The target is a DUF3253 domain-containing protein from Pyrenophora.

Target sequence: MFLSNYFALPRRLGALASGDWLYAMALDDAQREVILRHADRLLSTRAWPKTICPSEIARALSRQELETLDASEWRDTMDAIRELVWEKRAAGEVEVMQKGQLVEAESLEHVRGPIRVRNIKK

Starting minibinder: SEEELRKYAESQGLDEKKFKMLVRFRDNLEKFASEEEFLSKNPKAAKAFIKEKIEQLAEKLKKQ

In silico complex, binder last:
Amino acid sequence: MFLSNYFALPRRLGALASGDWLYAMALDDAQREVILRHADRLLSTRAWPKTICPSEIARALSRQELETLDASEWRDTMDAIRELVWEKRAAGEVEVMQKGQLVEAESLEHVRGPIRVRNIKK
Amino acid sequence: SEEELRKYAESQGLDEKKFKMLVRFRDNLEKFASEEEFLSKNPKAAKAFIKEKIEQLAEKLKKQ
Repeated sequence: MFLSNYFALPRRLGALASGDWLYAMALDDAQREVILRHADRLLSTRAWPKTICPSEIARALSRQELETLDASEWRDTMDAIRELVWEKRAAGEVEVMQKGQLVEAESLEHVRGPIRVRNIKK
Repeated sequence: SEEELRKYAESQGLDEKKFKMLVRFRDNLEKFASEEEFLSKNPKAAKAFIKEKIEQLAEKLKKQ
């Protein structure tokens, strides 16, 4: 955990400069784990080439998990989830798609509208 | 300080939950700046960077 954060520091400075990871940076370790646990489960069980949307992750959160996230309801978590998905994309773990096409944007701020996500094909 | 950040959040119309997000964000960003090679060696730049990012997150939170 600490080593993975250290390894990602140069990329995070560039991403923070561009406005990415603002919501993700507002999370503590427990909050990140709650979101990532559901993301990893949904991504690993969705048969490739099928995708999930970030709202599937948000809607999987229990009431207790929403309280951990200081969220009144699942929609409050969507921006943080989108940024964590983008972080996984930057790490080469997932693909992000819109309208059936891979998103080629360099920054999440330039991505408008709903996204779909799937694990990288192995 | 946390009190100054609370007054700032109130001036931006942010509720208590969004204020809590700003507090965690600032704390995490200060830790990040203390560990980042350039920012840790340039305190004035780090302070300006943190201020700018707090303002950016606050603006996004106002639009929710």

Every structure and outcome here is a computed prediction, and no affinity has been measured.

Once L29N+K53E+L61G is in the sequence, predicted affinity is far lower. In the starting design, binder Lys53 on helix 4 hydrogen-bonds to the backbone of target Leu16 and Ala17, while the two replaced leucines only graze the target. Glutamate cannot ordinarily donate such bonds, which may matter, but the variant cannot be placed reliably and no single mutation can be blamed.

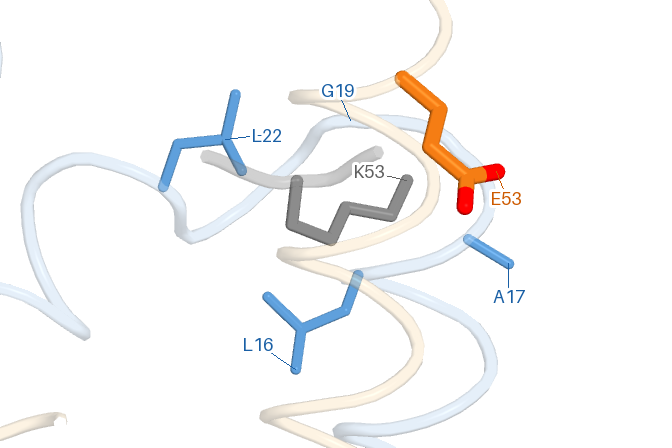
K53E overlaid on the earlier pose near target Leu16, Ala17 and Leu22, with the old side chain gray, the new one orange and target residues blue. In every panel, a dashed line is a polar contact in that particular model; the text goes by what most predictions agree on, which may be fewer bonds.

K20N+L57Y+K60H yields a binder predicted to grip the target less firmly than the working design, still the starting sequence. Binder Leu57 and Lys60 both lie against target Leu22 and Tyr23. The new Tyr57 meets Ala26 instead and His60 keeps only Tyr23, so both let go of Leu22, a plausible cost. Binder position 20 makes no lasting contact in either form.

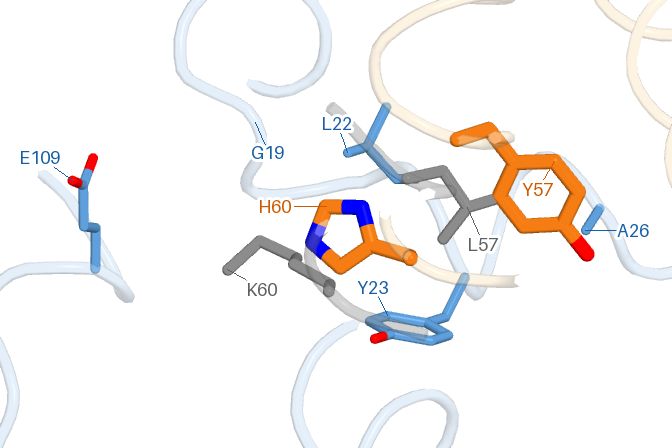
L57Y and K60H with target Leu22, Tyr23 and Ala26.

According to the prediction, N28I+E36I makes the binder much worse at holding the target. Binder Asn28, on helix 2, hydrogen-bonds to the backbone of target Met25 and Leu27, whereas loop residue Glu36 merely brushes target Leu13. Isoleucine has no polar group to replace those bonds. That is the likelier problem, though the mutations come together and the modelled arrangement is uncertain.

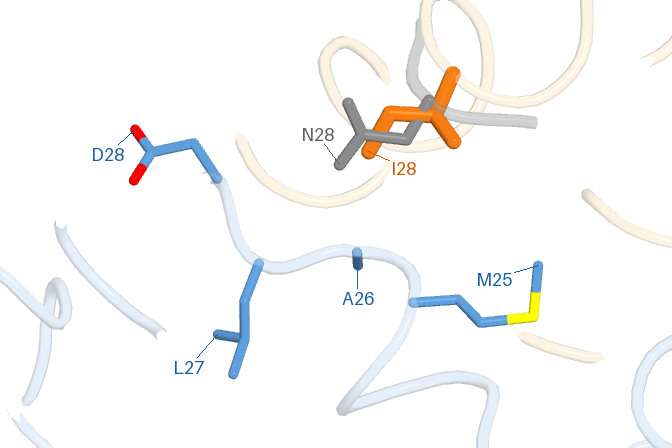
N28I beside target Met25, Ala26, Leu27 and Asp28.

The next trial is K47E, and predicted affinity worsens. Neither lysine nor glutamate at this helix 4 position stays in touch with the target, so the contacts do not explain the loss.

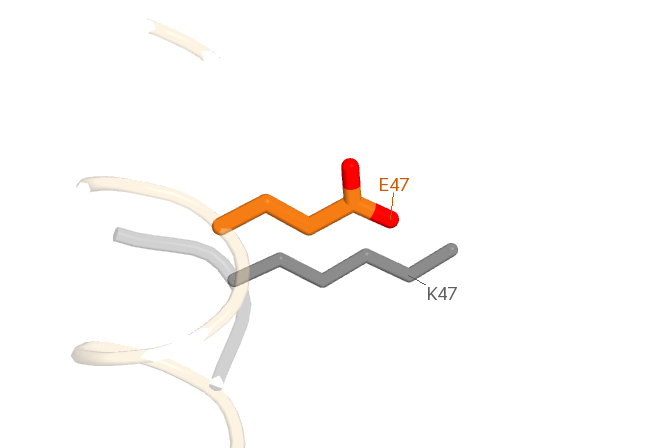
K47E, with no target residue close enough to draw.

Predicted affinity following M21F+L57K+K60Y turns out far lower. Binder Met21, Leu57 and Lys60 all touch target Tyr23, and the latter two also cover Leu22. Adding two bulky rings and a charge could spoil the fit around this hydrophobic patch, but there is no trustworthy pose to show how.

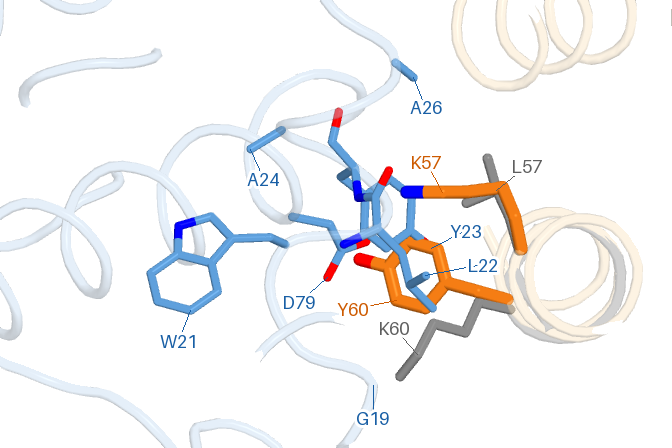
L57K and K60Y overlaid on the earlier pose near target Leu22, Tyr23 and Ala26.

With F32L+L57P+L61F in place, computed affinity drops sharply. Binder Phe32 had rested on target Leu9, Leu13 and Leu16, and Leu57 and Leu61 had faced target Tyr23. The new complex is too uncertain to read. Proline inside helix 4 is a natural suspect because it interrupts helical hydrogen bonding.

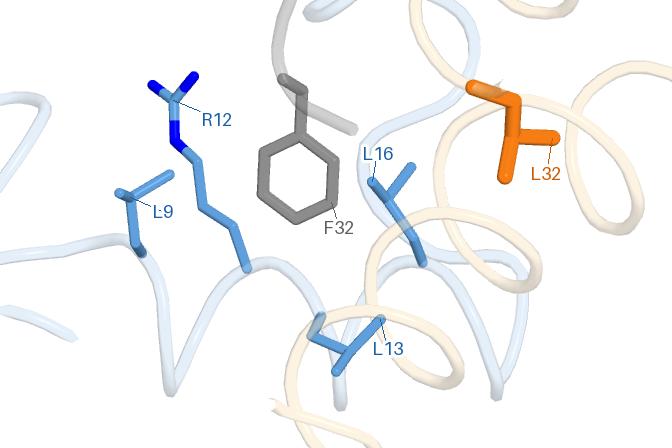
F32L overlaid on the earlier pose among target Leu9, Arg12, Leu13 and Leu16.

S34E yields a binder predicted to grip much more firmly, and it becomes the working design. Position 34, on binder helix 2, has no persistent target contact before or after. Nearby, binder Phe32 gains contacts with target Trp21 and Met25. Glutamate favors helices more than serine does and may act indirectly, but the contacts alone do not account for so large a gain.

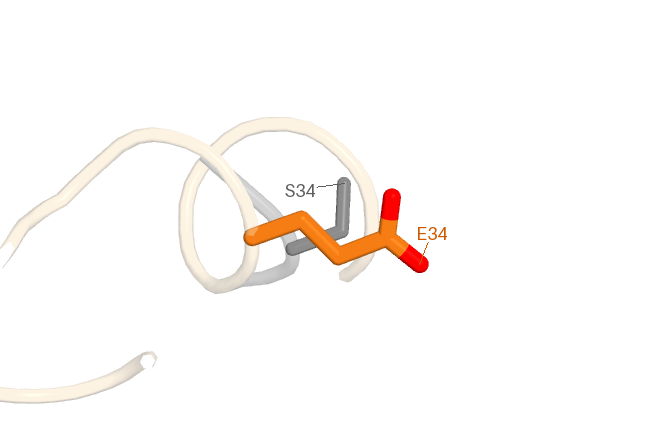
S34E, with no target residue within drawing range.

By the prediction, F25L+E36N+K47E makes the binder better at holding the target, and all three mutations carry forward. Binder Leu25 keeps the phenylalanine's contacts with target Met25 and Ala26 but gives up Leu22, which binder Lys53 now reaches. Binder Leu29 settles against target Met25, while Phe32 leaves target Arg12, Leu13 and Trp21. Binder Asn36 only skims target Arg11, and Glu47 remains out of contact. A smaller residue at 25 may let its neighbors fit more closely, though this trial cannot assign credit.

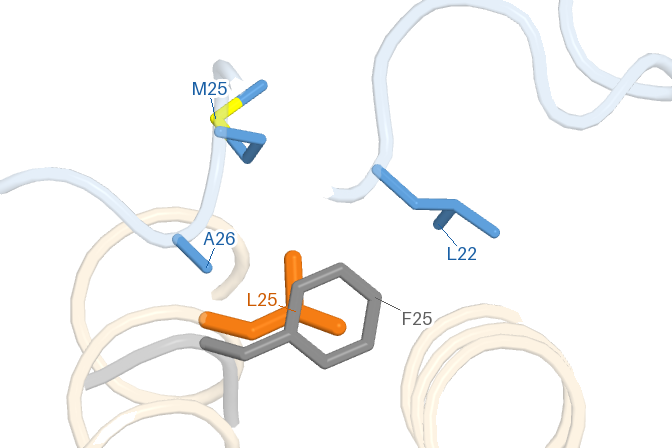
F25L against target Leu22, Met25 and Ala26.

Next is F32L+N36S, and predicted affinity is about maintained. Binder position 32 moves from target Pro10 and Arg11 to Leu16 and Met25, and position 36 stays marginal. The whole pose shifts: binder Lys17 and Lys18 gain hydrogen bonds to the target backbone, but Arg24 loses its links to target Gln31 and Asp70, and binder Asp15 approaches the like-charged Asp70. Gains and losses appear to cancel, and the working design is unchanged.

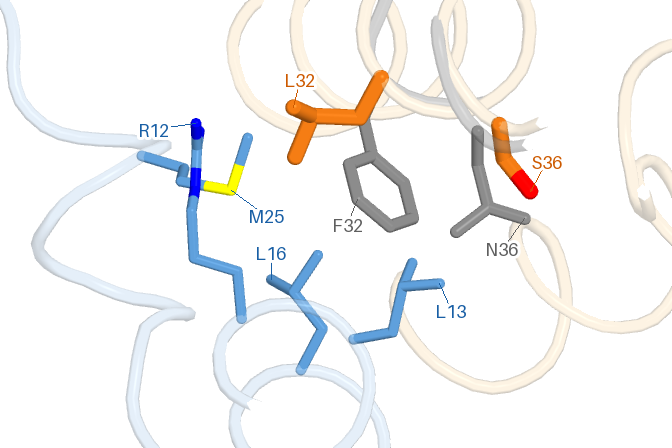
F32L and N36S, with the old binder overlaid on the new pose, near target Arg12, Leu13, Leu16 and Met25.

Modelled affinity following M21L comes out far lower. Binder Met21, on helix 2, lies against target Tyr23, but leucine touches Ala26 instead. Binder Arg24 also loses its hydrogen bond to the Ala26 backbone, and Leu29 parts from target Met25. Methionine's long, flexible chain seems to reach the tyrosine ring in a way that branched leucine cannot.

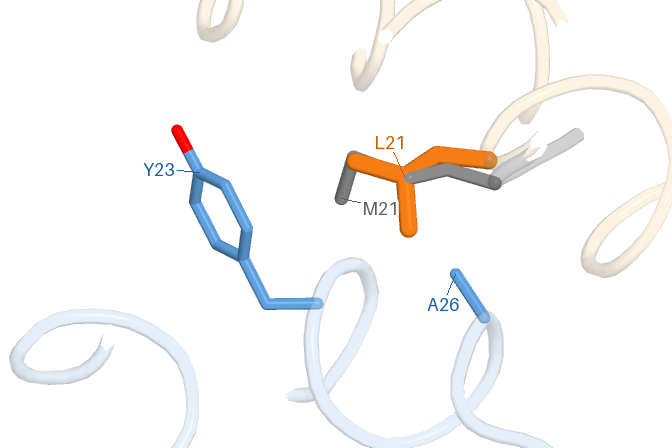
M21L with target Tyr23 and Ala26.

Once N28L+F49L+L61R is introduced, expected affinity is far lower. The mutations remove binder Asn28's bonds to the target backbone, shrink binder Phe49 where it meets target Leu16 and Trp21, and put a charge beside target Tyr23. No dependable pose results. Both hydrophobic replacements of Asn28 accompany large losses, which suggests its amide matters, although neither is tested alone.

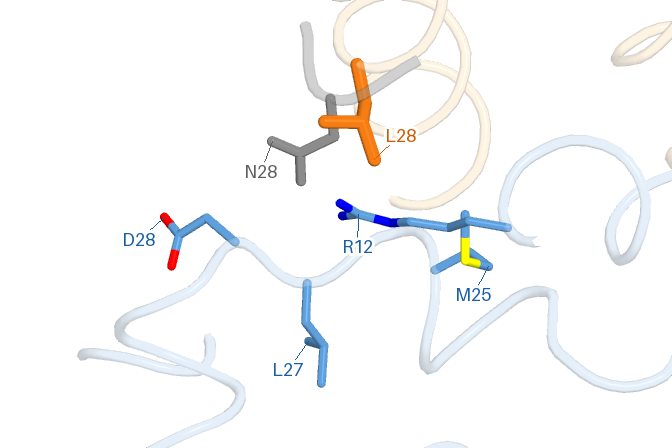
N28L near target Arg12, Met25, Leu27 and Asp28.

R24N yields a binder predicted to grip less firmly. Binder Arg24, on helix 2, forms a salt bridge with target Asp70, hydrogen-bonds to Gln31 and the Ala26 backbone, and leans on Ala26 and Asp28. Asparagine keeps only the Ala26 interactions. It presumably lacks both the reach and the positive charge to serve this polar, acidic site.

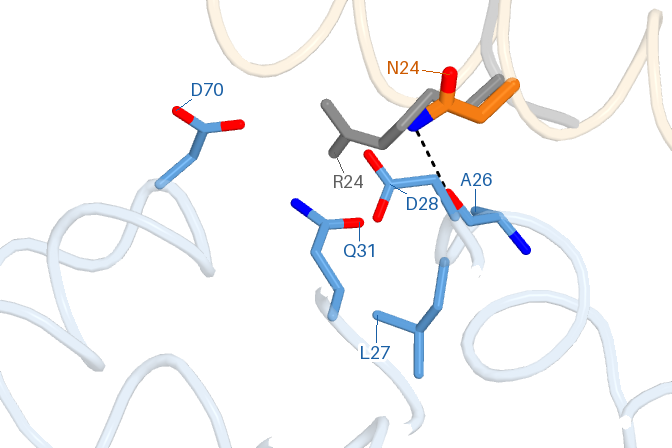
R24N with target Ala26, Asp28, Gln31 and Asp70.

According to the prediction, K53H leaves the binder much worse at holding the target. Like binder Lys53, histidine bonds to the backbone of target Leu16 and touches Leu22, but it trades contact with Trp21 for contact with Leu16. The modest change only partly explains the size of the loss. Lysine's long aliphatic stem and charged tip probably suit this site better than a short, mostly neutral ring.

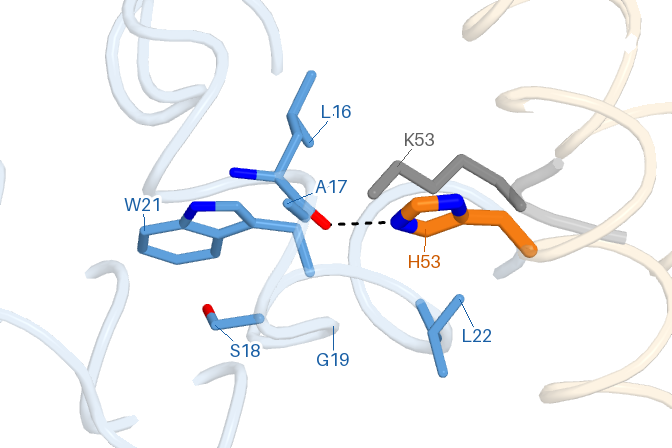
K53H among target Leu16, Ala17, Trp21 and Leu22.

With L57F, predicted affinity is essentially maintained. Binder Phe57 keeps leucine's contacts with target Leu22 and Tyr23 and adds Ala26. The site evidently has room for a ring but does not reward it, so the working design retains Leu57. Ring size alone is therefore unlikely to explain the earlier loss with Tyr57.

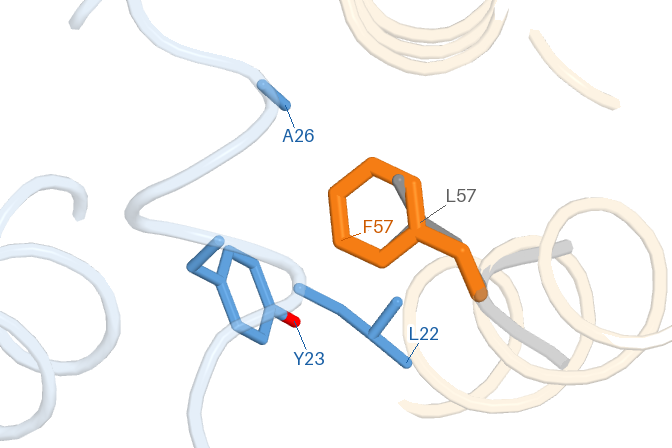
L57F against target Leu22, Tyr23 and Ala26.

Predicted affinity following L25F turns out far lower. This reversion restores the contact between binder position 25 and target Leu22, but binder Lys53 loses its own contact there and Arg24 no longer rests against target Ala26. The ring may crowd its neighbors out. With the position now isolated, leucine is clearly favored in this background, even though it touches fewer target residues.

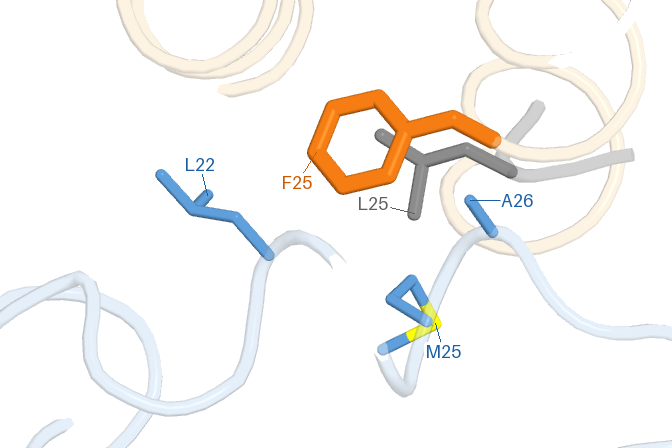
L25F against target Leu22, Met25 and Ala26.

Once D27K+F32Y is in the sequence, predicted affinity is higher, and the pair joins the working design. Binder Tyr32 lies against target Leu9, where phenylalanine had met Pro10 and Arg11, and binder Lys60 gains contact with target Gly19. Binder position 27 has no lasting contact either way, although lysine might complement the nearby acidic target surface from a distance. Either mutation could be responsible.

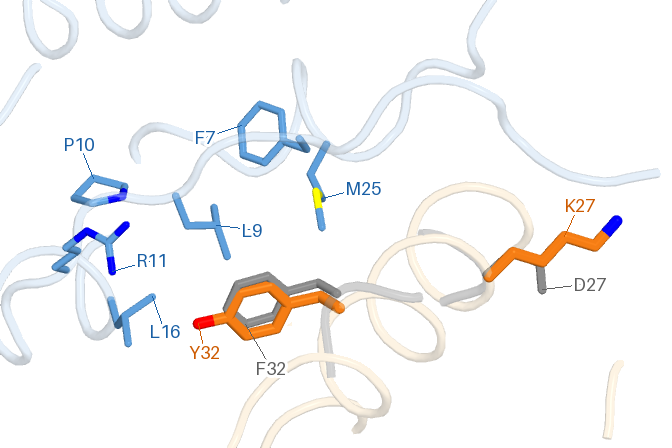
D27K and F32Y near target Leu9, Pro10, Arg11 and Leu16.

R24L+E35S yields a binder expected to grip less firmly. Binder Leu24 touches only target Ala26, giving up the arginine's hydrogen bonds and its salt bridge to Asp70. Binder Ser35 loses glutamate's faint contact with target Tyr6, and binder Lys17 no longer bonds to target Ser72. Given the result with R24N, losing arginine is the probable cause.

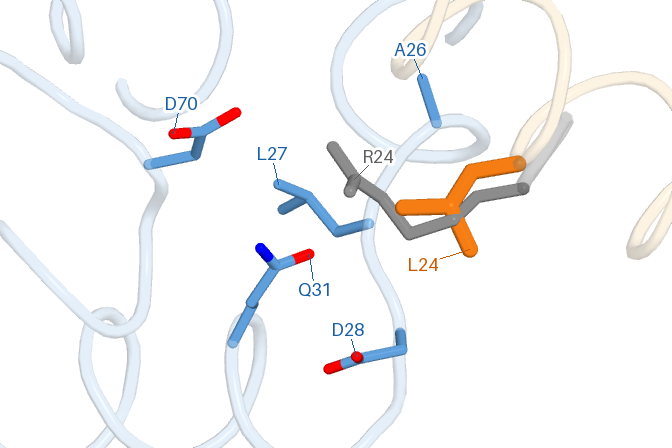
R24L with target Ala26, Asp28, Gln31 and Asp70.

The best design overall carries F25L+D27K+F32Y+S34E+E36N+K47E. It is predicted to bind far better than the start, and its interface is modelled with confidence.

Final sequence: SEEELRKYAESQGLDEKKFKMLVRLRKNLEKYAEENEFLSKNPKAAEAFIKEKIEQLAEKLKKQ

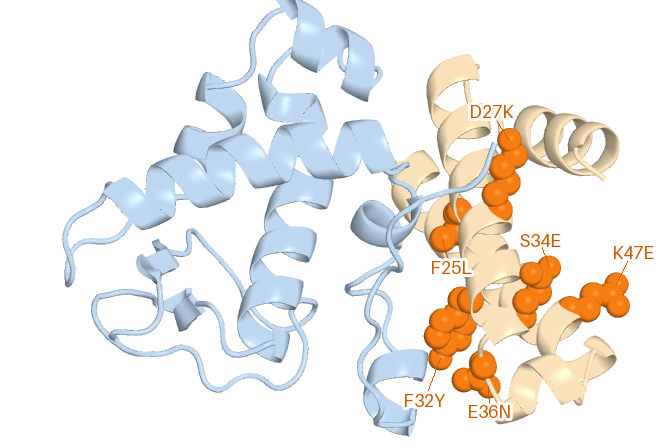
The final complex, with the target pale blue, the binder pale orange and the side chains that differ from the start as orange spheres.

The predictions favor a binder whose helices 2 and 4 cover target Trp21, Leu22, Tyr23, Met25 and Ala26 with closely fitted hydrophobic side chains. The best-supported choices are flexible methionine at binder position 21, leucine at 25, and leucine or phenylalanine at 57. Binder Leu29, Phe49 and Leu61 complete that cover, and Tyr32 extends it to target Leu9.

Around this patch, the predictions favor long or hydrogen-bonding side chains: binder Arg24 for target Gln31 and Asp70, Lys53 for the backbone of target Leu16 and Ala17, and probably Asn28 for the backbone of target Met25 and Leu27. The final model also links binder Lys17 to target Ser72, Lys60 to target Glu109, and Gln64 to target Tyr23 and Asp79, though none is tested alone. Binder Glu34 is worth keeping despite its lack of direct contact.

The changes the predictions disfavor are leucine at 21, phenylalanine at 25, histidine at 53 and shorter, uncharged residues at 24. Hydrophobic residues at 28 and proline within helix 4 also look unwise, on the weaker evidence of combined mutations.